Mutating a minibinder against YdeB

The starting design was an 81-residue minibinder with one strand laid alongside a strand of its target, the putative transcription factor YdeB from Bacillota.

Target sequence: MFEIGDNIVYPMQGAGVIESIIEKEIQGDVQQYFVIRLLIKKMEVMIPISRMDQSKIRLVVNSQTLEDVLQIFHNGRSDLSLPYKERFKMNTEKMRTGSIKDGAEVVRDLMRIDKEKSLNSSEKQMLGNAKKILISELELIKGITETQAKELLLQN

Starting binder: MKYKLIALEFEGDEEILVKKLEDGSYEAYFNDGDGEESPVNLSADSKKKLDAILKASDEEKLKEWTKENLGEPIKIRKIKQ

The two are predicted to dock like this:
Amino acid sequence: MFEIGDNIVYPMQGAGVIESIIEKEIQGDVQQYFVIRLLIKKMEVMIPISRMDQSKIRLVVNSQTLEDVLQIFHNGRSDLSLPYKERFKMNTEKMRTGSIKDGAEVVRDLMRIDKEKSLNSSEKQMLGNAKKILISELELIKGITETQAKELLLQN
Amino acid sequence: MKYKLIALEFEGDEEILVKKLEDGSYEAYFNDGDGEESPVNLSADSKKKLDAILKASDEEKLKEWTKENLGEPIKIRKIKQ
Repeated sequence: MFEIGDNIVYPMQGAGVIESIIEKEIQGDVQQYFVIRLLIKKMEVMIPISRMDQSKIRLVVNSQTLEDVLQIFHNGRSDLSLPYKERFKMNTEKMRTGSIKDGAEVVRDLMRIDKEKSLNSSEKQMLGNAKKILISELELIKGITETQAKELLLQN
Repeated sequence: MKYKLIALEFEGDEEILVKKLEDGSYEAYFNDGDGEESPVNLSADSKKKLDAILKASDEEKLKEWTKENLGEPIKIRKIKQ
């Protein structure tokens, strides 16, 4: 059950905060909405409370899970031998899970590949998006700035 | 009223759909790219300004309004009535 003040992740969109609950009528339909402020964008989105269970929105992970994920990010092995087509398919699927671990692995693996050879435009875009999402969750879990969160991901 | 739907496109496959409702007003919806549309929370003043801008078909003011309320779009698509 979600509450006001919860730090959440909207898959593919990044972390946010449930700011309030409001009641609103749209075309004769009166519902209660969670108002969610997304960190990456300067906007608030409204999601009907009744639809939260069917959404892929999750709470941010706890500190222990985050430390485990950072260990995997920094020390985990990458299979850099995969052909591009298989690698892109795998990373796309990982991004769609909404898992912090899967997202961190995408960031880790693409950063390592980029050091050896330039990523193509599709993978550069995926890396940029995956970083923004991961950074946004780090900011909320640790209560740190975007700059400080970026610094945590430079340690590879 | 010149437009039934306006798509405001942003980096990262993010899209805001401004739709004309049956009562003649406009609402902005966040499109998450996975088949879900969620209303964007806009103040009454912001919605009133948007309505006036769209009724006047003032494209420069629409760009300004979008930047102030939603961020800088990379593309604006418009669909006429």

All structures were predicted, and all effects on binding were computed from them rather than measured.

On the binder's fourth strand, Pro39 and Asn41 formed backbone hydrogen bonds with target Met46 and Glu44. Nearby, binder Phe30 rested on target Tyr10, Gln13, Met43 and Val45. Acidic binder side chains around this core paired with target lysines and an arginine. This design served as the first lead.

1. Glu36Thr replaced a loop glutamate that formed a salt bridge with target Arg51. Predicted binding was weaker. Thr36 still touched the arginine, but the binder shifted, gaining hydrogen bonds elsewhere while losing contacts with target Lys24, Gln27 and Val35. The charge pair had probably helped hold it in position.

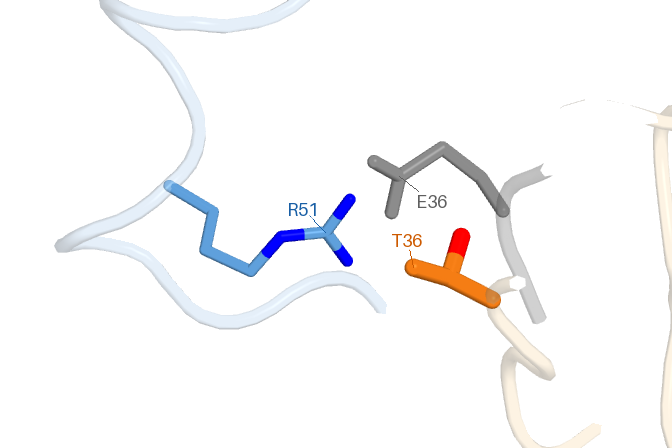
Glu36Thr beside target Arg51, with the old side chain in gray, the new one in orange and target residues in blue. Dashes in these pictures mark polar contacts in a single prediction; some don't hold up in repeat predictions, and the text doesn't count them.

2. Glu11Tyr put a ring at a loop position with no consistent target contact. The mutant underperformed in silico. Tyr11 lay against target Gln125 and binder Glu14 gained a hydrogen bond to target Gln13, while binder Leu21 left target Gln27. These changes did not readily explain the decline.

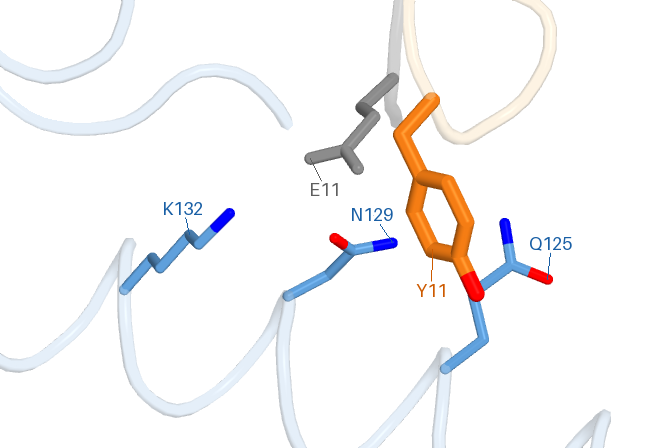
Glu11Tyr with target Gln125, Asn129 and Lys132.

3. Asn41Tyr altered a residue that touched target Val35 and Met46 and was hydrogen-bonded to target Glu44. Computed binding went down sharply, and no reliable binding arrangement emerged. A rigid aromatic ring may have been too bulky beside the paired strands.

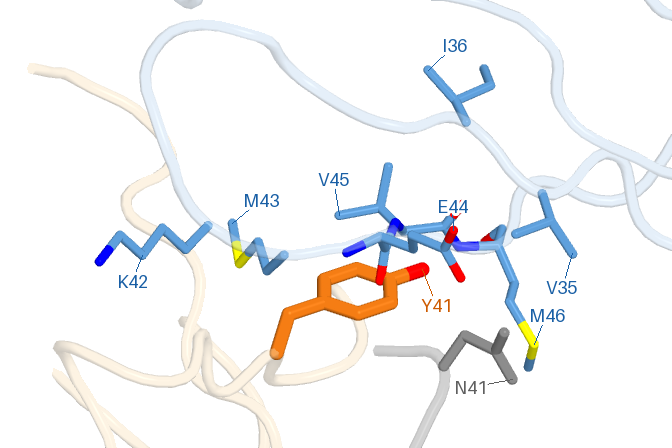
Asn41Tyr overlaid on the earlier pose, with target Val35, Glu44 and Met46.

4. Glu11Lys/Ile16Met/Leu21Phe changed the free loop glutamate, an isoleucine that grazed target Met43 and a leucine resting on target Gln27. Predicted binding was far weaker, and the binder could not be placed with confidence. Either the charge reversal or the reshaped hydrophobic side chains could have been responsible.

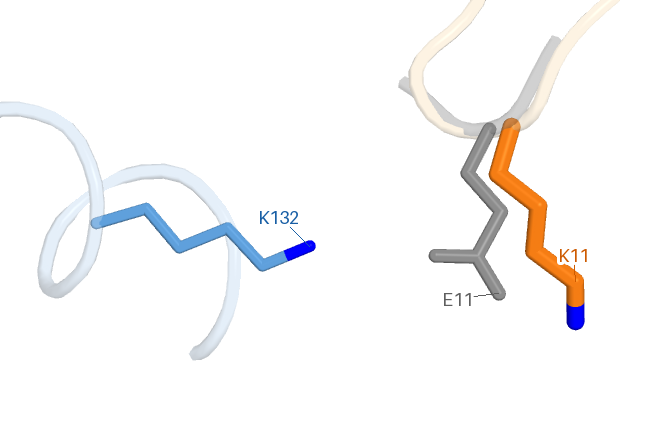
Glu11Lys overlaid on the earlier pose, with target Lys132.

5. Phe10Trp/Phe30Glu/Asn69Ala came next. Binder Phe10 had no regular partner, Phe30 covered the patch around target Tyr10 and Val45, and binder Asn69 brushed target Lys42. The set was expected to hurt badly and gave no dependable complex. Putting a charge on a largely nonpolar patch was the likeliest cause, though it was not tested alone.

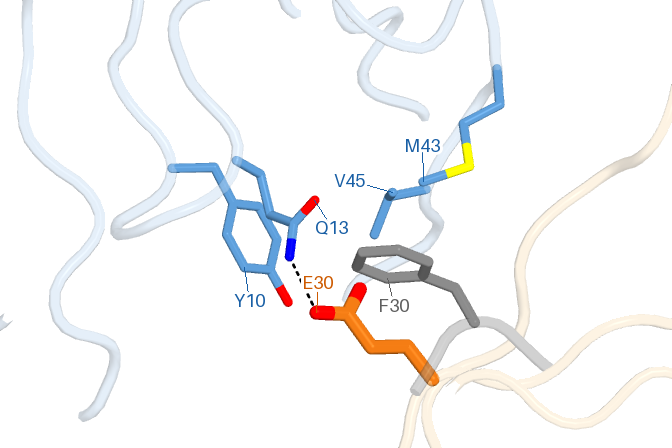
Phe30Glu with target Tyr10, Gln13, Met43 and Val45.

6. Glu14Asn/Glu36Ser/Val40Pro replaced the glutamates paired with target Lys41 and Arg51, along with a valine lying on target Met43. Computed binding fell steeply, leaving the binder's position uncertain. Proline lacks a backbone NH and may have distorted the pairing strand, but the lost charges could also have mattered.

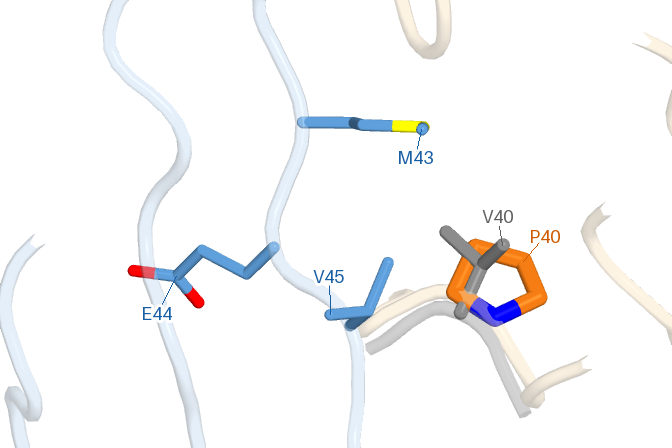
Val40Pro overlaid on the earlier pose, with target Met43, Glu44 and Val45.

7. Glu27His/Tyr29Met/Phe30Ile reworked the third strand, where the glutamate paired with target Lys24, the tyrosine skimmed target Ile26 and the phenylalanine covered its patch. The mutant underperformed by a wide margin in silico. The binder moved, the salt bridge disappeared, and Ile30 reached target Gln13 and Val45 but not Tyr10 or Met43. Poorer coverage of the patch plausibly contributed.

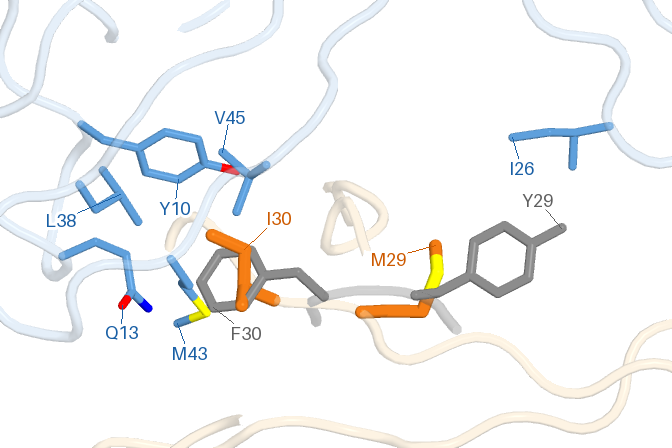
Phe30Ile and Tyr29Met with target Tyr10, Gln13, Ile26, Met43 and Val45.

8. Phe30Asn changed only the ring that lay across target Tyr10, Gln13, Met43 and Val45. Predicted binding was much weaker. Of that patch Asn30 retained only Val45, though it added a hydrogen bond to target Lys41. A small polar group apparently could not replace broad aromatic packing.

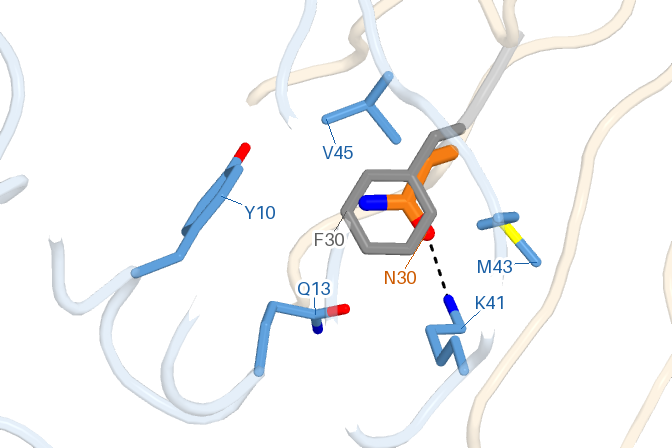
Phe30Asn with target Tyr10, Gln13, Lys41, Met43 and Val45.

9. Gly12Thr/Glu36Gln/Leu70Glu involved a loop glycine without a steady partner, the glutamate paired with target Arg51, and a helix leucine in faint contact with target Lys42. Computed binding dropped heavily, and no trustworthy complex was found. Losing the salt bridge may have contributed, as in mutant 1, but the effects could not be separated.

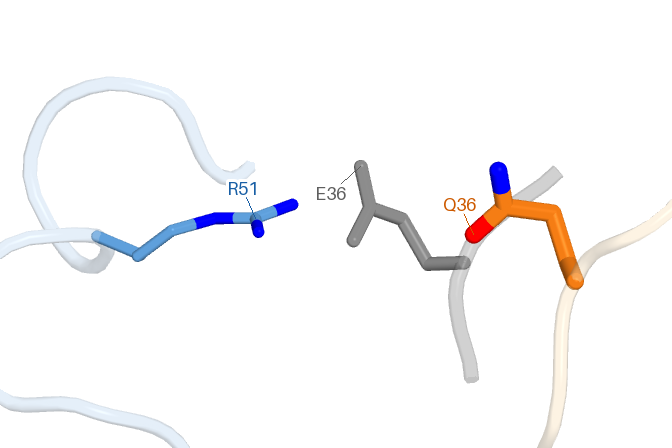
Glu36Gln overlaid on the earlier pose, with target Arg51.

10. Asn41Asp exchanged the amide bonded to target Glu44 for an acid of nearly the same shape. It was expected to hurt severely, and the binder had no reliable placement. With size almost unchanged, repulsion from target Glu44 was the natural inference.

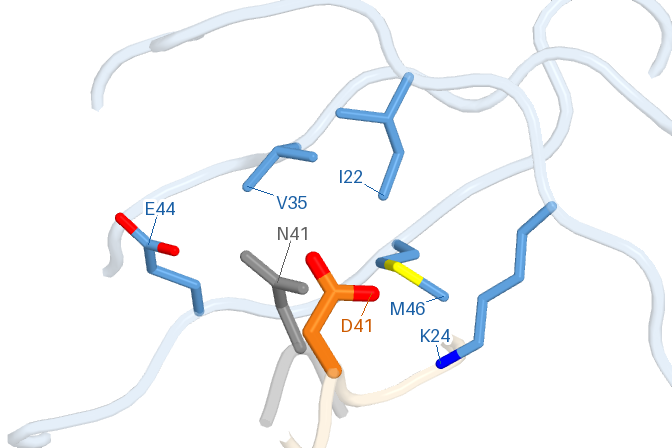
Asn41Asp overlaid on the earlier pose, with target Val35, Glu44 and Met46.

11. Gly12Arg added a long, charged side chain where the loop had no lasting target contact. The mutant outperformed the starting design in silico and became the current lead. Arg12 leaned on target Met12, despite the like charge of target Arg96 nearby. Binder Phe10, Glu11 and Glu14 gained contacts with target Lys41, Asn129 and Gln13, respectively, so the benefit may have come from the whole loop settling against the target.

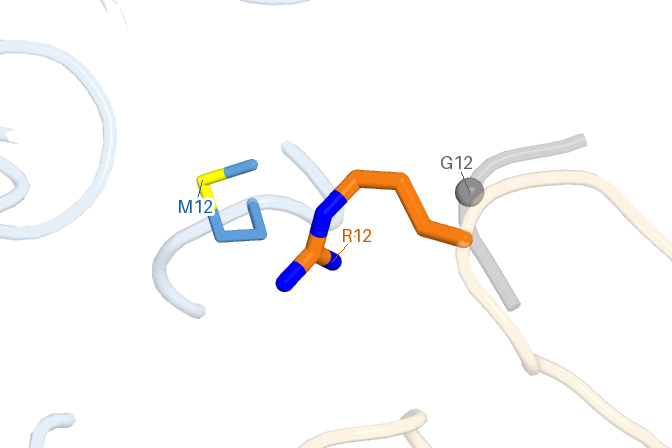
Gly12Arg with target Met12, the earlier binder overlaid on the mutant's pose.

12. Arg12Pro/Asp13Gly/Tyr29Trp replaced the arginine on target Met12, an aspartate with no stable contact, and the tyrosine at the edge of target Ile26. Computed binding went up, and all three mutations were carried forward. Trp29 sat against target Ile26, binder Asp32 and Asp34 paired with target Lys56, and neither Pro12 nor Gly13 of the binder engaged the target. The larger ring, relief of repulsion from target Arg96 or an altered loop shape could each have helped.

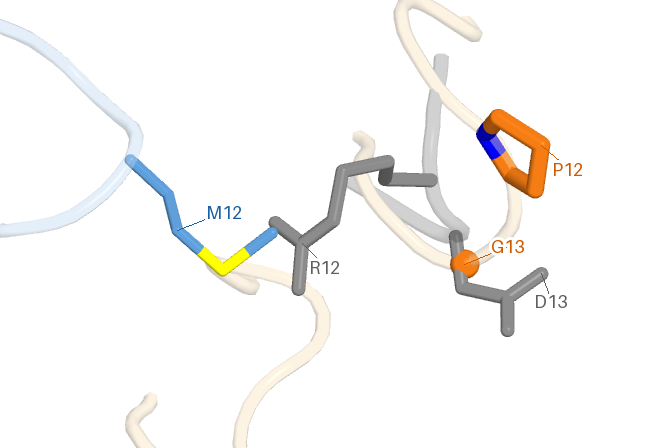
Arg12Pro and Asp13Gly with target Met12.

13. Glu11Phe/Ile16Leu/Asn41Arg was made on this lead, in which the glutamate was hydrogen-bonded to target Gln125, the isoleucine pressed on target Met43, and the asparagine held target Glu44 and Met46. Predicted binding was weaker. Arg41 kept the backbone pairing and formed a salt bridge with target Glu44, and binder Phe11 met target Met12 and Asn129. However, Leu16 scarcely reached target Met43, and salt bridges to target Lys41, Lys56 and Arg96 were lost, perhaps outweighing the gains.

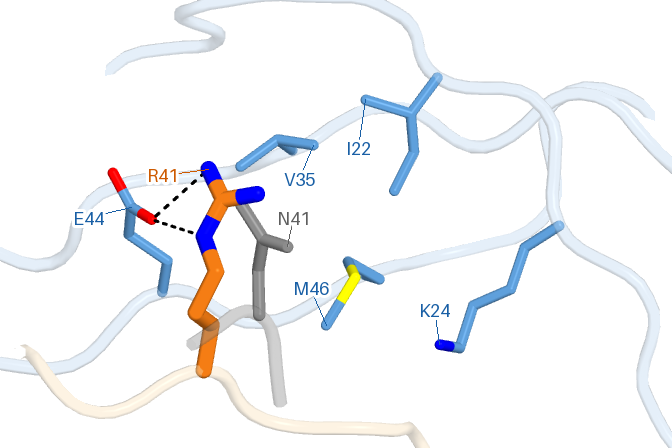
Asn41Arg with target Lys24, Val35, Glu44 and Met46.

14. Pro12Gly/Ala28Val/Asn41Arg changed a proline and an alanine without steady target contacts, plus the asparagine on target Glu44 and Met46. The combination was expected to help and became the current lead. Arg41 again formed a salt bridge with target Glu44, and binder Asn69 gained a backbone hydrogen bond to target Lys42. Binder Gly12 only grazed target Met12, and Val28 stayed off the interface. A flexible cation seemed to suit target Glu44 where tyrosine and aspartate had not, but Arg41 was also present in mutant 13 and could not be credited alone.

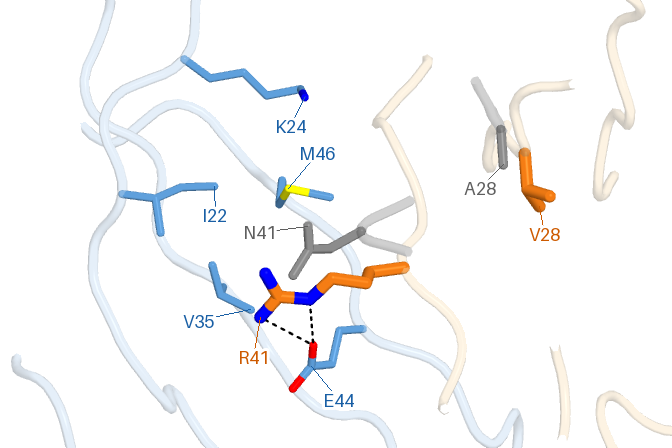
Asn41Arg and Ala28Val with target Lys24, Val35, Glu44 and Met46.

15. Ile16Val/Glu36Gln/Pro39Trp altered the isoleucine on target Met43, the glutamate paired with target Arg51, and the proline against target Lys24 and Met46. Computed binding went far down. Trp39 kept the backbone bond and spread over target Ile26, Gln27 and Tyr33, but Val16 lost its contact, the salt bridge vanished, and binder Phe10 and Glu14 no longer lay against target Lys41. New packing on one side evidently did not repay the losses elsewhere.

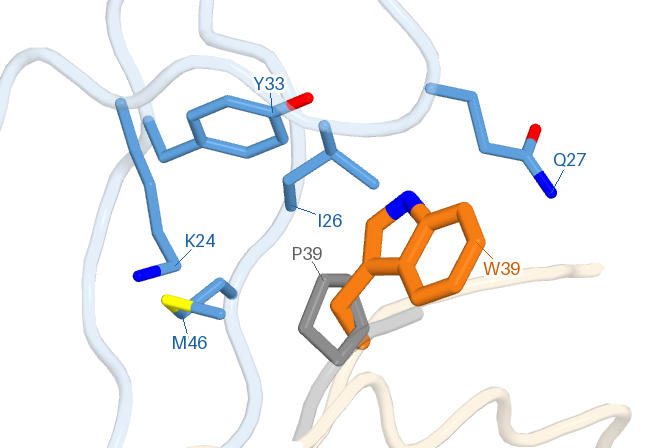
Pro39Trp with target Lys24, Ile26, Gln27, Tyr33 and Met46.

16. Glu11Phe/Val18Ile/Glu60Asp replaced the glutamate that now touched target Gln125 and bonded to target Asn129, together with two residues off the interface. Predicted binding was about the same, and the current lead was kept. Phe11 lay along the target helix at Gln125, Met126 and Asn129, possibly trading a hydrogen bond for packing of similar value.

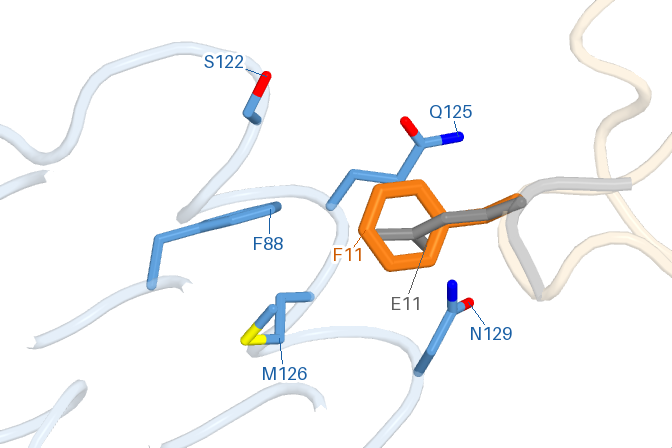
Glu11Phe with target Gln125, Met126 and Asn129.

17. Phe10Ala/Glu11Gln/Pro39Val changed the ring on target Lys41, the glutamate at target Gln125 and Asn129, and the proline on target Lys24 and Met46. In silico, the mutant greatly underperformed. Val39 preserved the backbone bond to target Met46, but the binder shifted, Ala10 and Gln11 made no steady contacts, and binder Glu14 lost target Gln13 and Lys41. Release of this segment probably contributed, though no single mutation could be blamed.

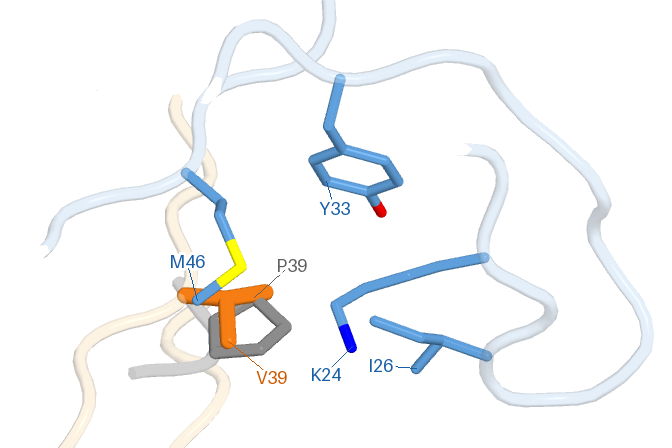
Pro39Val with target Lys24, Ile26, Tyr33 and Met46.

The best design was mutant 14, with a confidently modelled interface and far stronger predicted binding than the start. It carried Asp13Gly/Ala28Val/Tyr29Trp/Asn41Arg, position 12 having returned to glycine.

Final binder: MKYKLIALEFEGGEEILVKKLEDGSYEVWFNDGDGEESPVRLSADSKKKLDAILKASDEEKLKEWTKENLGEPIKIRKIKQ

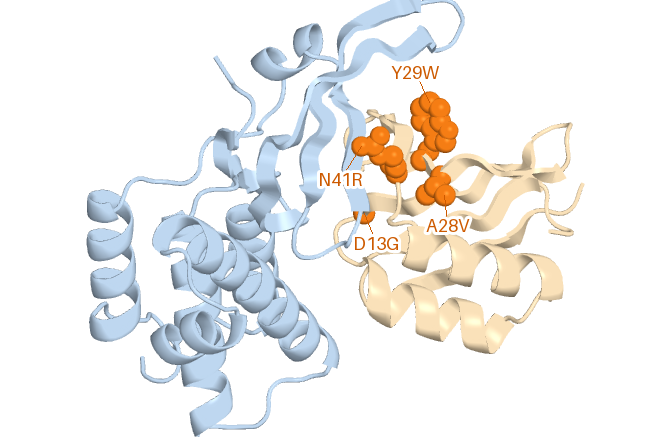
The final complex, with the target in pale blue, the binder in pale orange and side chains that differ from the start as orange spheres.

The predictions favored a binder whose positions 39 and 41 paired backbone to backbone with target Met46 and Glu44, beside a phenylalanine at 30 covering target Tyr10, Gln13, Met43 and Val45. In the best design, binder Ile16 and Val40 added nonpolar packing on target Met43, and position 39 remained proline. Position 41 accommodated asparagine or arginine, both able to bond to target Glu44.

Around that core, the predictions favored glutamate at binder position 36, facing target Arg51. The best design also placed binder Glu14 and Asp34 against target Lys41 and Arg96, binder Asp32 against target Tyr10, and binder Phe10 on target Lys41. Gly13, Val28 and Trp29 of the binder arrived only in combinations and were not among the final steady contacts, so their individual value remained uncertain.

The clearest things to avoid, on these predictions, were a small polar residue at binder position 30, an acid or a bulky ring at 41, and loss of the charge at 36. Proline at 40 and replacements of Pro39 were also disfavored, though only in combination with other mutations.